# Side-chain substitutions in a nanobody directed at Giardia Spb1

The target is the rRNA methyltransferase Spb1 of Giardia intestinalis.

Target sequence: MDFEARNKMSLSAVEKHNATLSTIQERLKNVFPDAKLIKVIDNTPPQSIGKGAHVTLQINCSDFKGLTLIRRHRLVSAVVDDLVESNRIHAISYLLSDK

Starting nanobody, numbered sequentially along the chain: QVQLVESGGGLVQAGGSLRLSCAASGSISGFIAMGWYRQAPGKERELVAAIYISIGKEYYADSVKGRFTISRDNAKNTVYLQMNSLKPEDTAVYYCAAKGADPPTLYWGQGTQVTVSS

The two are predicted to dock like this:
Amino acid sequence: MDFEARNKMSLSAVEKHNATLSTIQERLKNVFPDAKLIKVIDNTPPQSIGKGAHVTLQINCSDFKGLTLIRRHRLVSAVVDDLVESNRIHAISYLLSDK
Amino acid sequence: QVQLVESGGGLVQAGGSLRLSCAASGSISGFIAMGWYRQAPGKERELVAAIYISIGKEYYADSVKGRFTISRDNAKNTVYLQMNSLKPEDTAVYYCAAKGADPPTLYWGQGTQVTVSS
Repeated sequence: MDFEARNKMSLSAVEKHNATLSTIQERLKNVFPDAKLIKVIDNTPPQSIGKGAHVTLQINCSDFKGLTLIRRHRLVSAVVDDLVESNRIHAISYLLSDK
Repeated sequence: QVQLVESGGGLVQAGGSLRLSCAASGSISGFIAMGWYRQAPGKERELVAAIYISIGKEYYADSVKGRFTISRDNAKNTVYLQMNSLKPEDTAVYYCAAKGADPPTLYWGQGTQVTVSS
């Protein structure tokens, strides 16, 4: 593989990676329209670009009131389960608050 | 095991309507969410609409907002997708999906073809 072909593969992987982050943001905003904070934090190591995103999903939303921590995690993970199944997301961490 | 059975797909002219049904083999009240994904040839499967049981909210992809409506009938353990003002770009295999709460399992139906002709 020559240098130019390798660089094109890296740029395509970066574009798909960024599209994944954008998709997560859009879905969370639509599911939690009243959230005071929605932040998709990209924790993906540079060498892992193209091998599935590592994200922290930070959401402050009153929709979480009355839900256990496990239920909050499951609610949020359901938004992106298909992206996990398709290996677009490799790891997820959660920072969820009912404020 | 929960089984999801889709029905209601078919061929329809642009501007027309279809209603998809997804019957679950058990109670849907224990699910986190149920909804619909679609996959057109050469494209990634995308989330189209969902109903989030525990918070009572509905999700719609931007491309279908105002045209599609998700609803549920808890007594029949069924979720519906009413698709109005259909466009050729809505052509896809539509999959019913459900997220179980315990265990946290993602269940899929077999898919139903929707074809919208111009």

All structures and binding outcomes described here are computed, not measured.

## 1. Tyr52Phe and Gly100Thr

The binder's Tyr52, in CDR2, rests against target Val31, Leu75 and Val79, while Gly100, in CDR3, makes no lasting contact. Carrying Tyr52Phe and Gly100Thr, the binder is predicted to bind far better than the starting nanobody, and it becomes the working design.

Phe52 keeps these partners and adds target Ala78; Thr100 finds no stable partner. Nearby, binder Ile55 reaches target Phe32, and binder Tyr59 hydrogen-bonds to target Glu26. Removing a hydroxyl plausibly suits this hydrophobic patch, although threonine may also contribute by restraining CDR3.

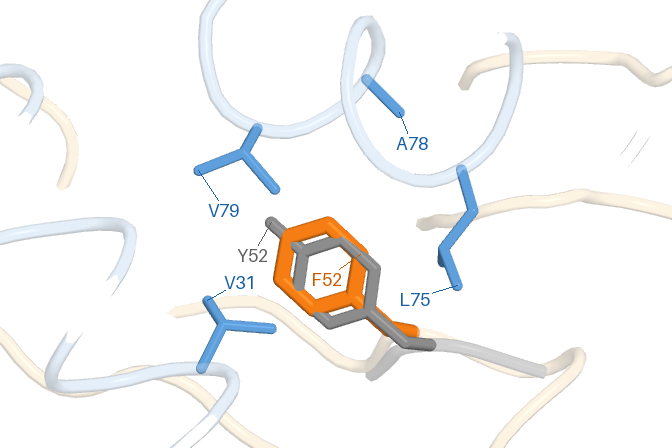
Tyr52Phe, with the old side chain in gray, the new in orange, and target Val31, Leu75, Ala78 and Val79 in blue. Each close-up shows one of several predicted models, with close polar atoms joined by dashes; only those that persist from model to model count as bonds in the text.

## 2. Lys57Arg and Ala101Asp

Consider next Lys57Arg and Ala101Asp. Lys57, in CDR2, forms salt bridges with target Asp34 and Asp63, and the backbone of Ala101, in CDR3, hydrogen-bonds to target Arg74. The pair helps predicted binding, and both substitutions are kept.

Arg57 retains the bridge to target Asp63, lies against Val31 and Pro33, and hydrogen-bonds to the Val31 backbone. Asp101 takes over salt bridges to target Arg71 and Arg74 from the binder's Asp102. Either the broad guanidinium group or a better-placed carboxylate could account for the gain.

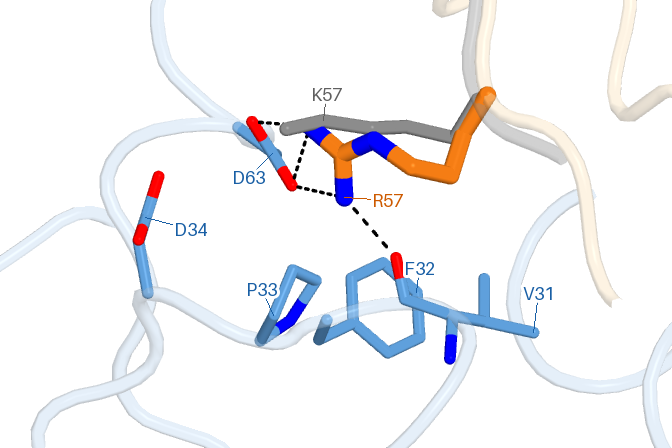
Lys57Arg beside target Val31, Phe32, Pro33, Asp34 and Asp63.

## 3. Phe52Leu, Asp101Glu and Leu106Tyr

Phe52 covers the target's hydrophobic patch, Asp101 pairs with its Arg71 and Arg74, and Leu106, in CDR3, touches its Asp81. Grafting these substitutions onto the working design loosens its modelled grip, and they are set aside.

Leu52 no longer reaches target Ala78 or Val79, and Glu101 loses the salt bridge to target Arg74, although Tyr106 adds a hydrogen bond to target Asp81. Poorer coverage of the patch is a likely contributor.

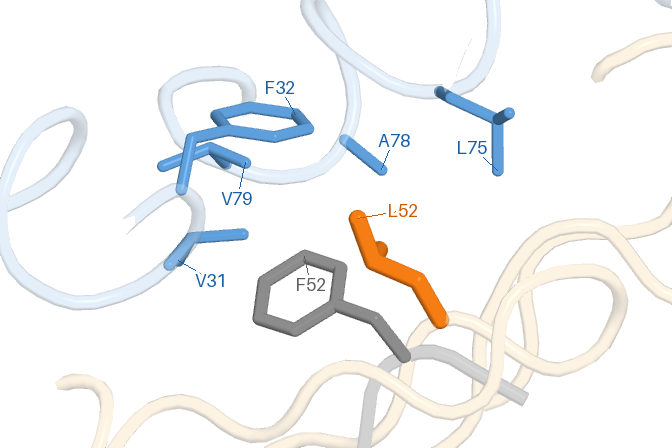
Phe52Leu among target Val31, Phe32, Leu75, Ala78 and Val79.

## 4. Ile55Tyr, Arg57Ala and Lys99Phe

In CDR2, Ile55 contacts target Phe32 and Leu75, and Arg57 engages target Val31, Pro33 and Asp63. Lys99, in CDR3, lies along target Ala78 and bridges to Asp81. This mutant, compared with the working design, is predicted to have much lower affinity and is discarded.

No reliable binding geometry emerges. Removing charged side chains that pair with target aspartates is probably costly, though the added aromatic bulk may matter too.

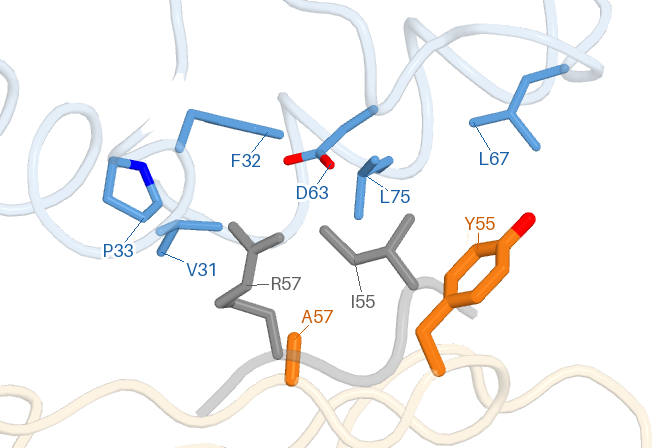
Ile55Tyr and Arg57Ala, with the mutant laid onto the earlier design's pose near target Val31, Phe32, Pro33, Asp63 and Leu75.

## 5. Asp101Glu, Asp102Tyr and Leu106Arg

Within CDR3, Asp101 bridges to target Arg71 and Arg74, Asp102 grazes target Arg74, and Leu106 meets target Asp81. With all three replaced, the binder is expected to bind much like the working design, which is retained.

Glu101 again gives up the salt bridge to target Arg74, but Tyr102 leans on that arginine, and Arg106 pairs with target Asp81 and Glu85. These gains and losses may cancel, or each may simply matter little.

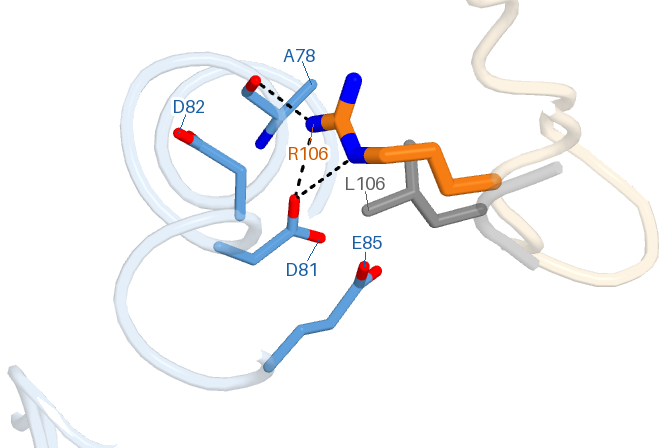
Leu106Arg beside target Ala78, Asp81, Asp82 and Glu85.

## 6. Glu58Ser, Tyr59Ala and Pro104Trp

In CDR2, Glu58 brushes target Asn30, while Tyr59 spans target Glu26, Arg27, Asn30 and Val31. Pro104, in CDR3, sits on target Arg74. Taken together, the substitutions hurt predicted binding and are not kept.

Ala59 reaches only target Asn30 and Val31, neither Ser58 nor Trp104 holds a contact, and binder Asp101 loses its bridge to target Arg71. The cost may come from removing the tyrosine ring, from disturbing CDR3, or from both.

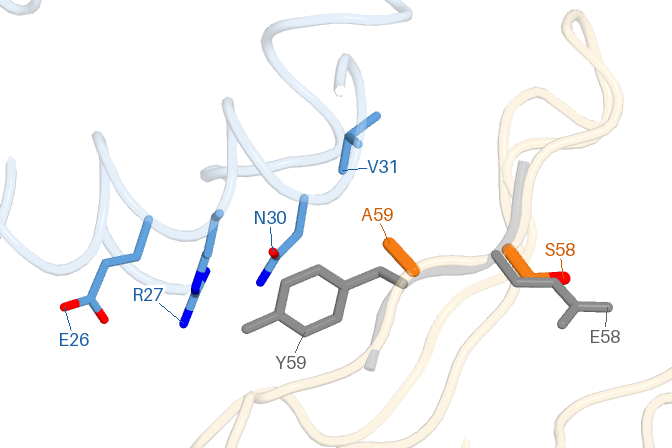
Tyr59Ala and Glu58Ser opposite target Glu26, Arg27, Asn30 and Val31.

## 7. Ser54Gln, Glu58Gln and Tyr59Lys

These substitutions all fall in CDR2, where Ser54 skims target Leu75, Glu58 skims target Asn30, and Tyr59 lies along the target helix bearing Arg27. Introducing them greatly weakens the computed grip, so the working design stands.

The mutant cannot be placed on the target with confidence. A lysine at position 59 would lack the flat ring and bring positive charge near target Arg27, which may be part of the reason.

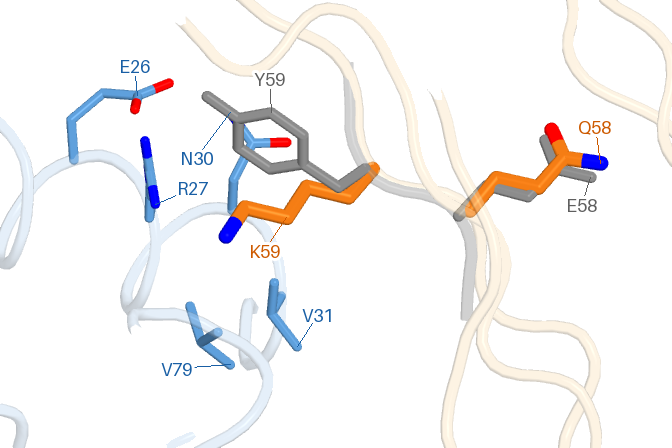
Tyr59Lys and Glu58Gln, with the mutant superimposed on the earlier design's pose beside target Glu26, Arg27, Asn30 and Val31.

## 8. Tyr59His and Leu106Glu

Tyr59 hydrogen-bonds to target Glu26 and covers the adjoining helix, while Leu106 touches target Asp81. Relative to the working design, Tyr59His and Leu106Glu are predicted to reduce affinity sharply, and both are dropped.

The binder docks differently, with His59 against target Val14 and Glu106 unengaged. Repulsion between Glu106 and the acidic surface around target Asp81 could disfavor the original arrangement, as could the smaller, more polar ring at position 59.

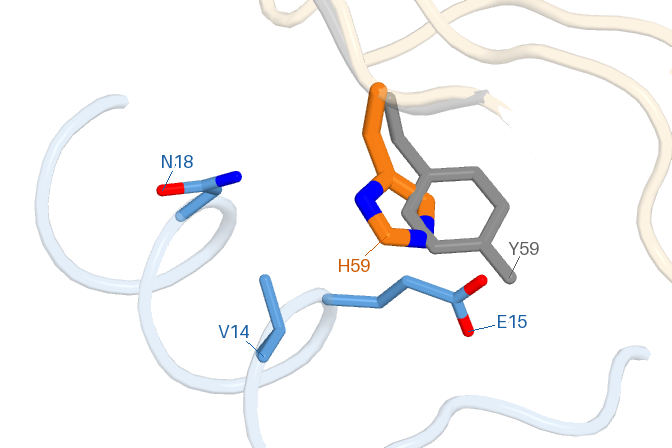
Tyr59His, with the old binder laid onto the new pose near target Val14, Glu15 and Asn18.

## 9. Phe52Tyr and Asp101Ala

This mutant restores the starting residues at Phe52, on the hydrophobic patch, and at Asp101, opposite target Arg71 and Arg74. Carrying both reversions, the binder is predicted to bind far worse than the working design, which stays unchanged.

Tyr52 touches the same residues as phenylalanine, so any cost of its hydroxyl is not evident from its contacts. Ala101 keeps the backbone hydrogen bond but cannot form salt bridges, and binder Arg57 loses its bond to the target's Val31 backbone. These polar losses probably contribute.

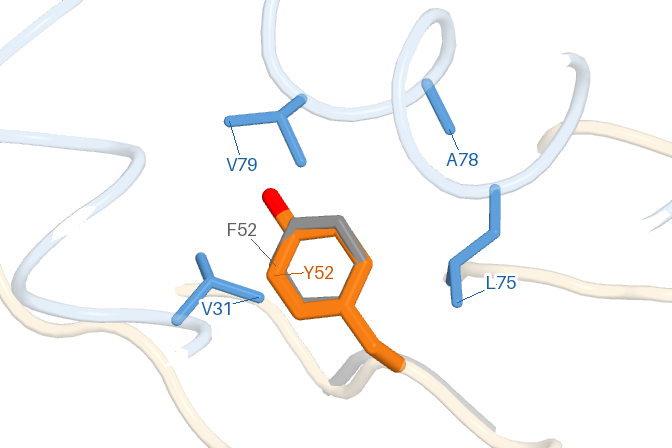
Phe52Tyr against target Val31, Leu75, Ala78 and Val79.

## 10. Ile32Phe and Arg57Lys

The binder's Ile32, in CDR1, contacts target Arg74 and Leu75, and its Arg57 holds target Val31, Pro33 and Asp63. As for predicted binding, Ile32Phe and Arg57Lys harm it severely, and neither is carried forward.

The new phenylalanine additionally reaches target Ala78. Lys57 preserves the salt bridge to target Asp63 but leaves Val31 and Pro33. This suggests that charge alone is insufficient at position 57, although the larger CDR1 residue may share responsibility.

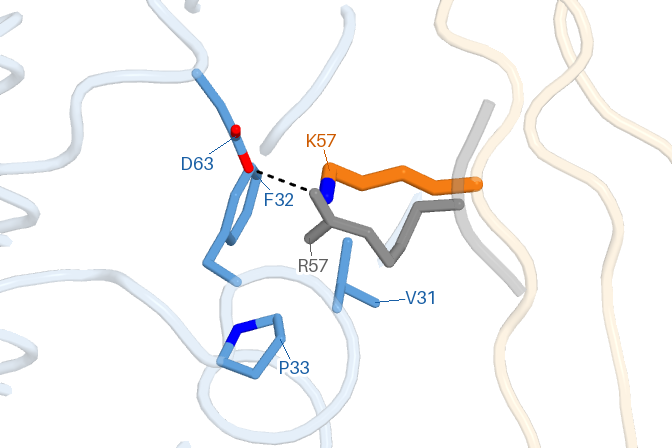
Arg57Lys beside target Val31, Phe32, Pro33 and Asp63.

## 11. Glu58Ile and Leu106Lys

Glu58 makes only marginal contact with target Asn30, and Leu106 rests on target Asp81. Grafting Glu58Ile and Leu106Lys onto the working design leaves its modelled grip about the same, and they are not adopted.

Ile58 remains peripheral. Lys106 bridges to target Asp81 and Glu85, while binder Tyr37 and Arg57 lose hydrogen bonds to target Asp82 and Val31, respectively. As in mutant 5, a positive residue at position 106 comes with no net gain, perhaps because water competes for these charges.

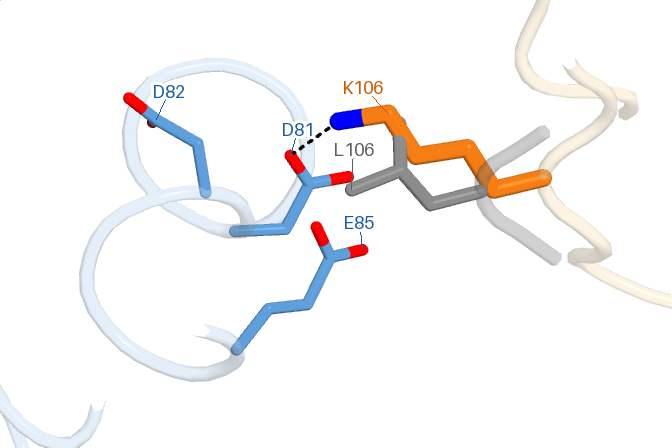
Leu106Lys facing target Asp81, Asp82 and Glu85.

## 12. Ser54Ala, Pro103Arg and Thr105Pro

Ser54 only grazes target Leu75, and the CDR3 residues Pro103 and Thr105 have no persistent partners. These substitutions, compared with the working design, are predicted to enhance affinity, and the mutant becomes the new working design.

Pro105 now rests on target Arg74, and Ala54 lightly touches target Arg71. In the binder framework, Glu44 meets target Ser86 and the Leu47 backbone bonds to target Asp82, while in CDR2 Tyr59 releases target Glu26. Arg103 sits near the like charge of target Arg74, which does not explain a gain. Proline at position 105 may hold CDR3 in a suitable shape, but its effect is not isolated.

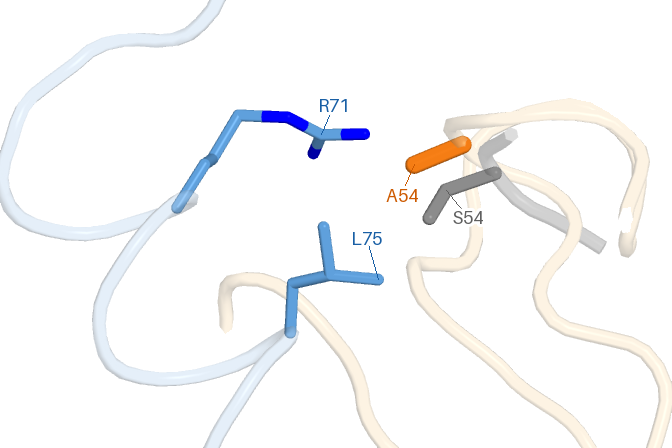
Ser54Ala near target Arg71 and Leu75.

## 13. Phe52Leu and Pro105His

Phe52 spans target Val31, Leu75, Ala78 and Val79, and Pro105 contacts target Arg74. With Phe52Leu and Pro105His, the binder is expected to bind far worse than the working design, and the mutant is rejected.

As in mutant 3, leucine falls short of target Ala78 and Val79. His105 makes no stable contact, and the backbones of binder Thr100 and Asp102 lose hydrogen bonds to target Arg74. Both hydrophobic coverage and the fit of CDR3 appear to suffer.

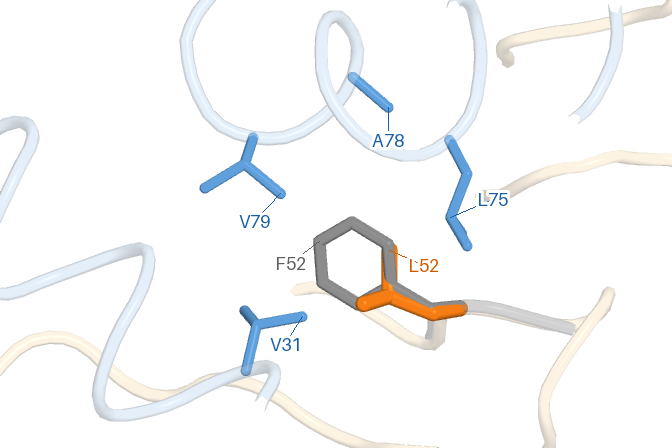
Phe52Leu beside target Val31, Leu75, Ala78 and Val79.

## 14. Gly30Asp, Ile32Gln and Arg57Tyr

In CDR1, Gly30 skims target Arg71, and Ile32 lies against target Arg71, Arg74 and Leu75. Binder Arg57 engages target Val31, Pro33 and Asp63. Considered together, the substitutions greatly impair predicted binding and are discarded.

The modelled complex is too uncertain for contacts to be assigned. Tyrosine cannot replace the salt bridge to target Asp63, and glutamine would put a polar group beside target Leu75; either could be damaging.

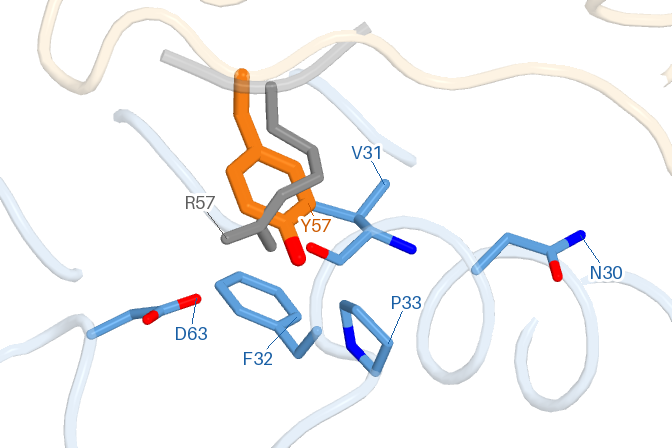
Arg57Tyr with target Asn30, Val31, Phe32, Pro33 and Asp63.

## 15. Arg57Leu and Tyr59Glu

Arg57 and Tyr59 both touch target Val31, the former also pairing with target Asp63 and the latter covering target Arg27 and Asn30. Placing Arg57Leu and Tyr59Glu in the working design loosens its computed grip drastically, so neither is retained.

No dependable pose is found. Leucine offers neither charge nor side-chain hydrogen bonding, and glutamate lacks an aromatic face, so CDR2 probably loses much of its hold.

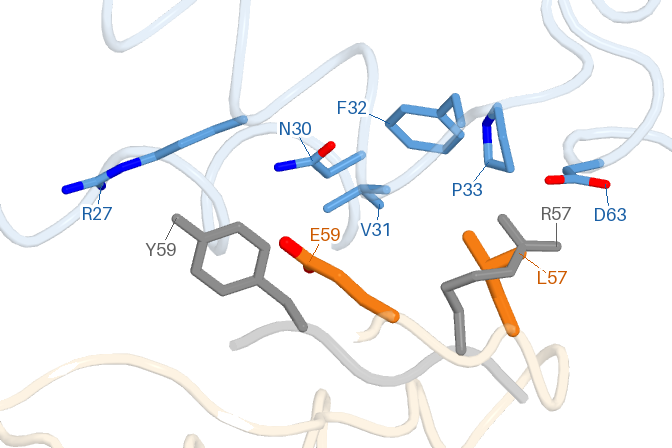
Arg57Leu and Tyr59Glu with target Arg27, Asn30, Val31, Phe32, Pro33 and Asp63.

## 16. Arg57Ser and Thr100Ala

Arg57 links target Val31 and Pro33 with Asp63, and the Thr100 backbone bonds to target Arg74. Compared with the working design, this mutant is predicted to have far lower affinity and is set aside.

Ser57 still hydrogen-bonds to the target's Val31 backbone but loses the packing and the salt bridge. Ala100 disengages, and binder Asp102 also loses its backbone bond to target Arg74. Serine is probably too short to do the work of arginine, and threonine may help to support CDR3.

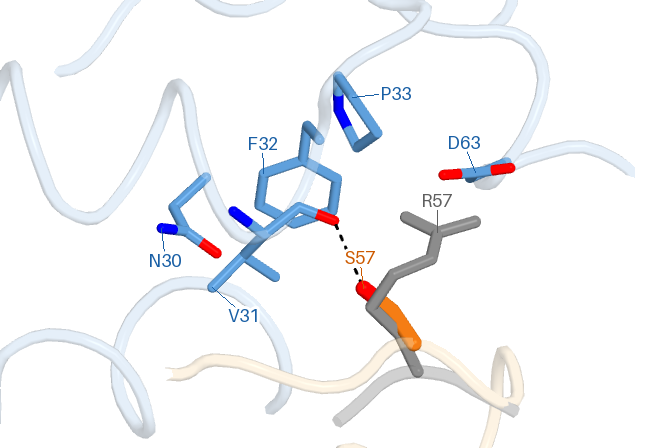
Arg57Ser near target Asn30, Val31, Phe32, Pro33 and Asp63.

## 17. Phe52Met and Tyr59Asp

Phe52 occupies the hydrophobic patch, and Tyr59 covers target Arg27, Asn30 and Val31. Carrying Phe52Met and Tyr59Asp, the binder is predicted to bind far worse than the working design, which is kept.

Its position on the target is unresolved. Exchanging rigid rings for a flexible chain and a short carboxylate plausibly removes much of the packing around target Val31.

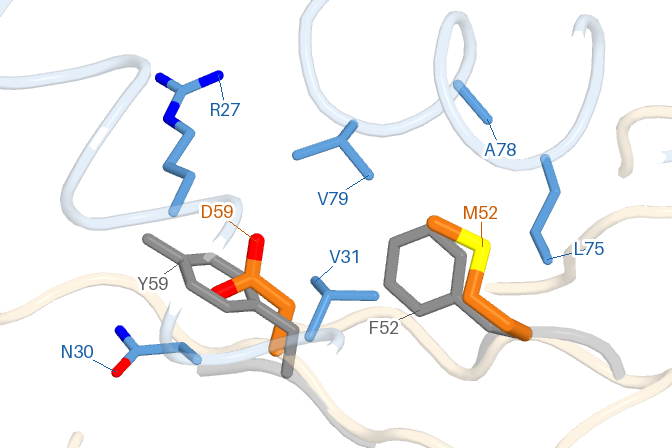
Phe52Met and Tyr59Asp with target Arg27, Asn30, Val31, Leu75, Ala78 and Val79.

## 18. Phe52Trp and Asp101Ser

Consider Phe52Trp and Asp101Ser. Phe52 sits on the hydrophobic patch, while Asp101 now bridges to target Arg71 and bonds through its backbone to target Arg74. The pair hurts predicted binding severely and is not adopted.

Trp52 keeps the patch contacts and adds a hydrogen bond to the target's Leu75 backbone, but binder Arg57 no longer packs against target Val31. Ser101 scarcely reaches target Arg74. The lost charge pairing, crowding by the larger ring, or both may be responsible.

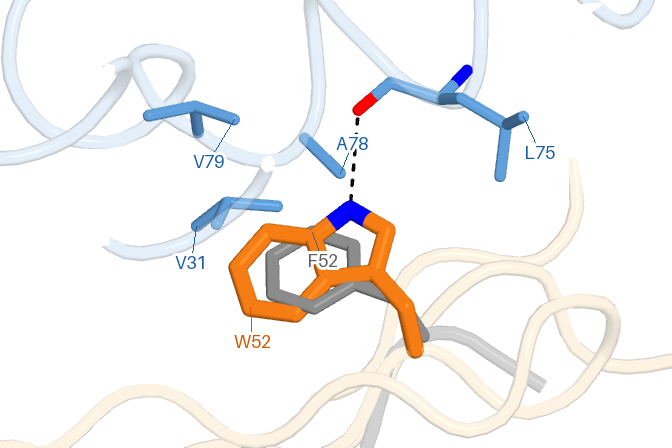
Phe52Trp against target Val31, Leu75, Ala78 and Val79.

## The resulting design and the target's preferences

The best design is mutant 12, which is predicted to bind far better than the starting nanobody and has a confidently modelled interface. It carries Tyr52Phe, Ser54Ala, Lys57Arg, Gly100Thr, Ala101Asp, Pro103Arg and Thr105Pro.

Final sequence: QVQLVESGGGLVQAGGSLRLSCAASGSISGFIAMGWYRQAPGKERELVAAIFIAIGREYYADSVKGRFTISRDNAKNTVYLQMNSLKPEDTAVYYCAAKTDDRPPLYWGQGTQVTVSS

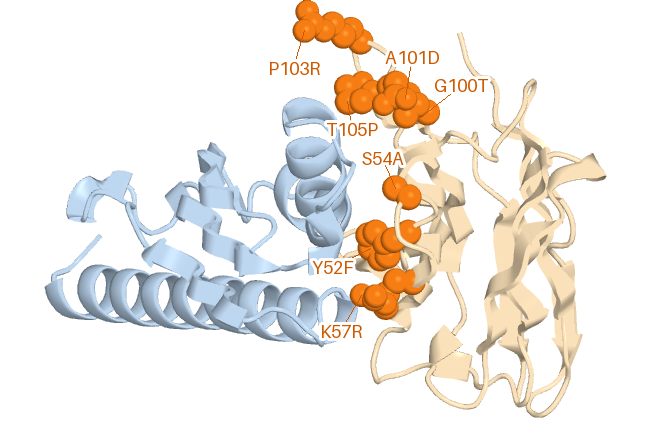
The whole final complex, with the target in pale blue, the binder in pale orange, and side chains that differ from the start as orange spheres.

Because every mutant combines substitutions, preferences at single positions remain inferences. In CDR2, the predictions favor phenylalanine at position 52 over the target's helical patch of Val31, Leu75, Ala78 and Val79. They also favor arginine at 57, which joins charge pairing with target Asp63 to packing and hydrogen bonding at Val31, and tyrosine at 59 along target Arg27 and Asn30. Binder Ile32 and Ile55 add nonpolar contact around target Leu75.

In CDR3, they favor Lys99 opposite target Asp81, an acidic residue at 101 opposite target Arg71, and a loop containing Thr100 and Pro105 that presents its backbone to target Arg74. The framework's Glu44 pairs with target Lys16 and Arg88, though its importance is untested.

Binder positions 58 and 102 appear more permissive, as does 106, where positive charge is tolerated without evident benefit. The predictions disfavor designs that replace Arg57 or Tyr59, make position 52 smaller, larger or more polar, remove the charge at 101, or place an acid at 106 beside the target's own acidic residues.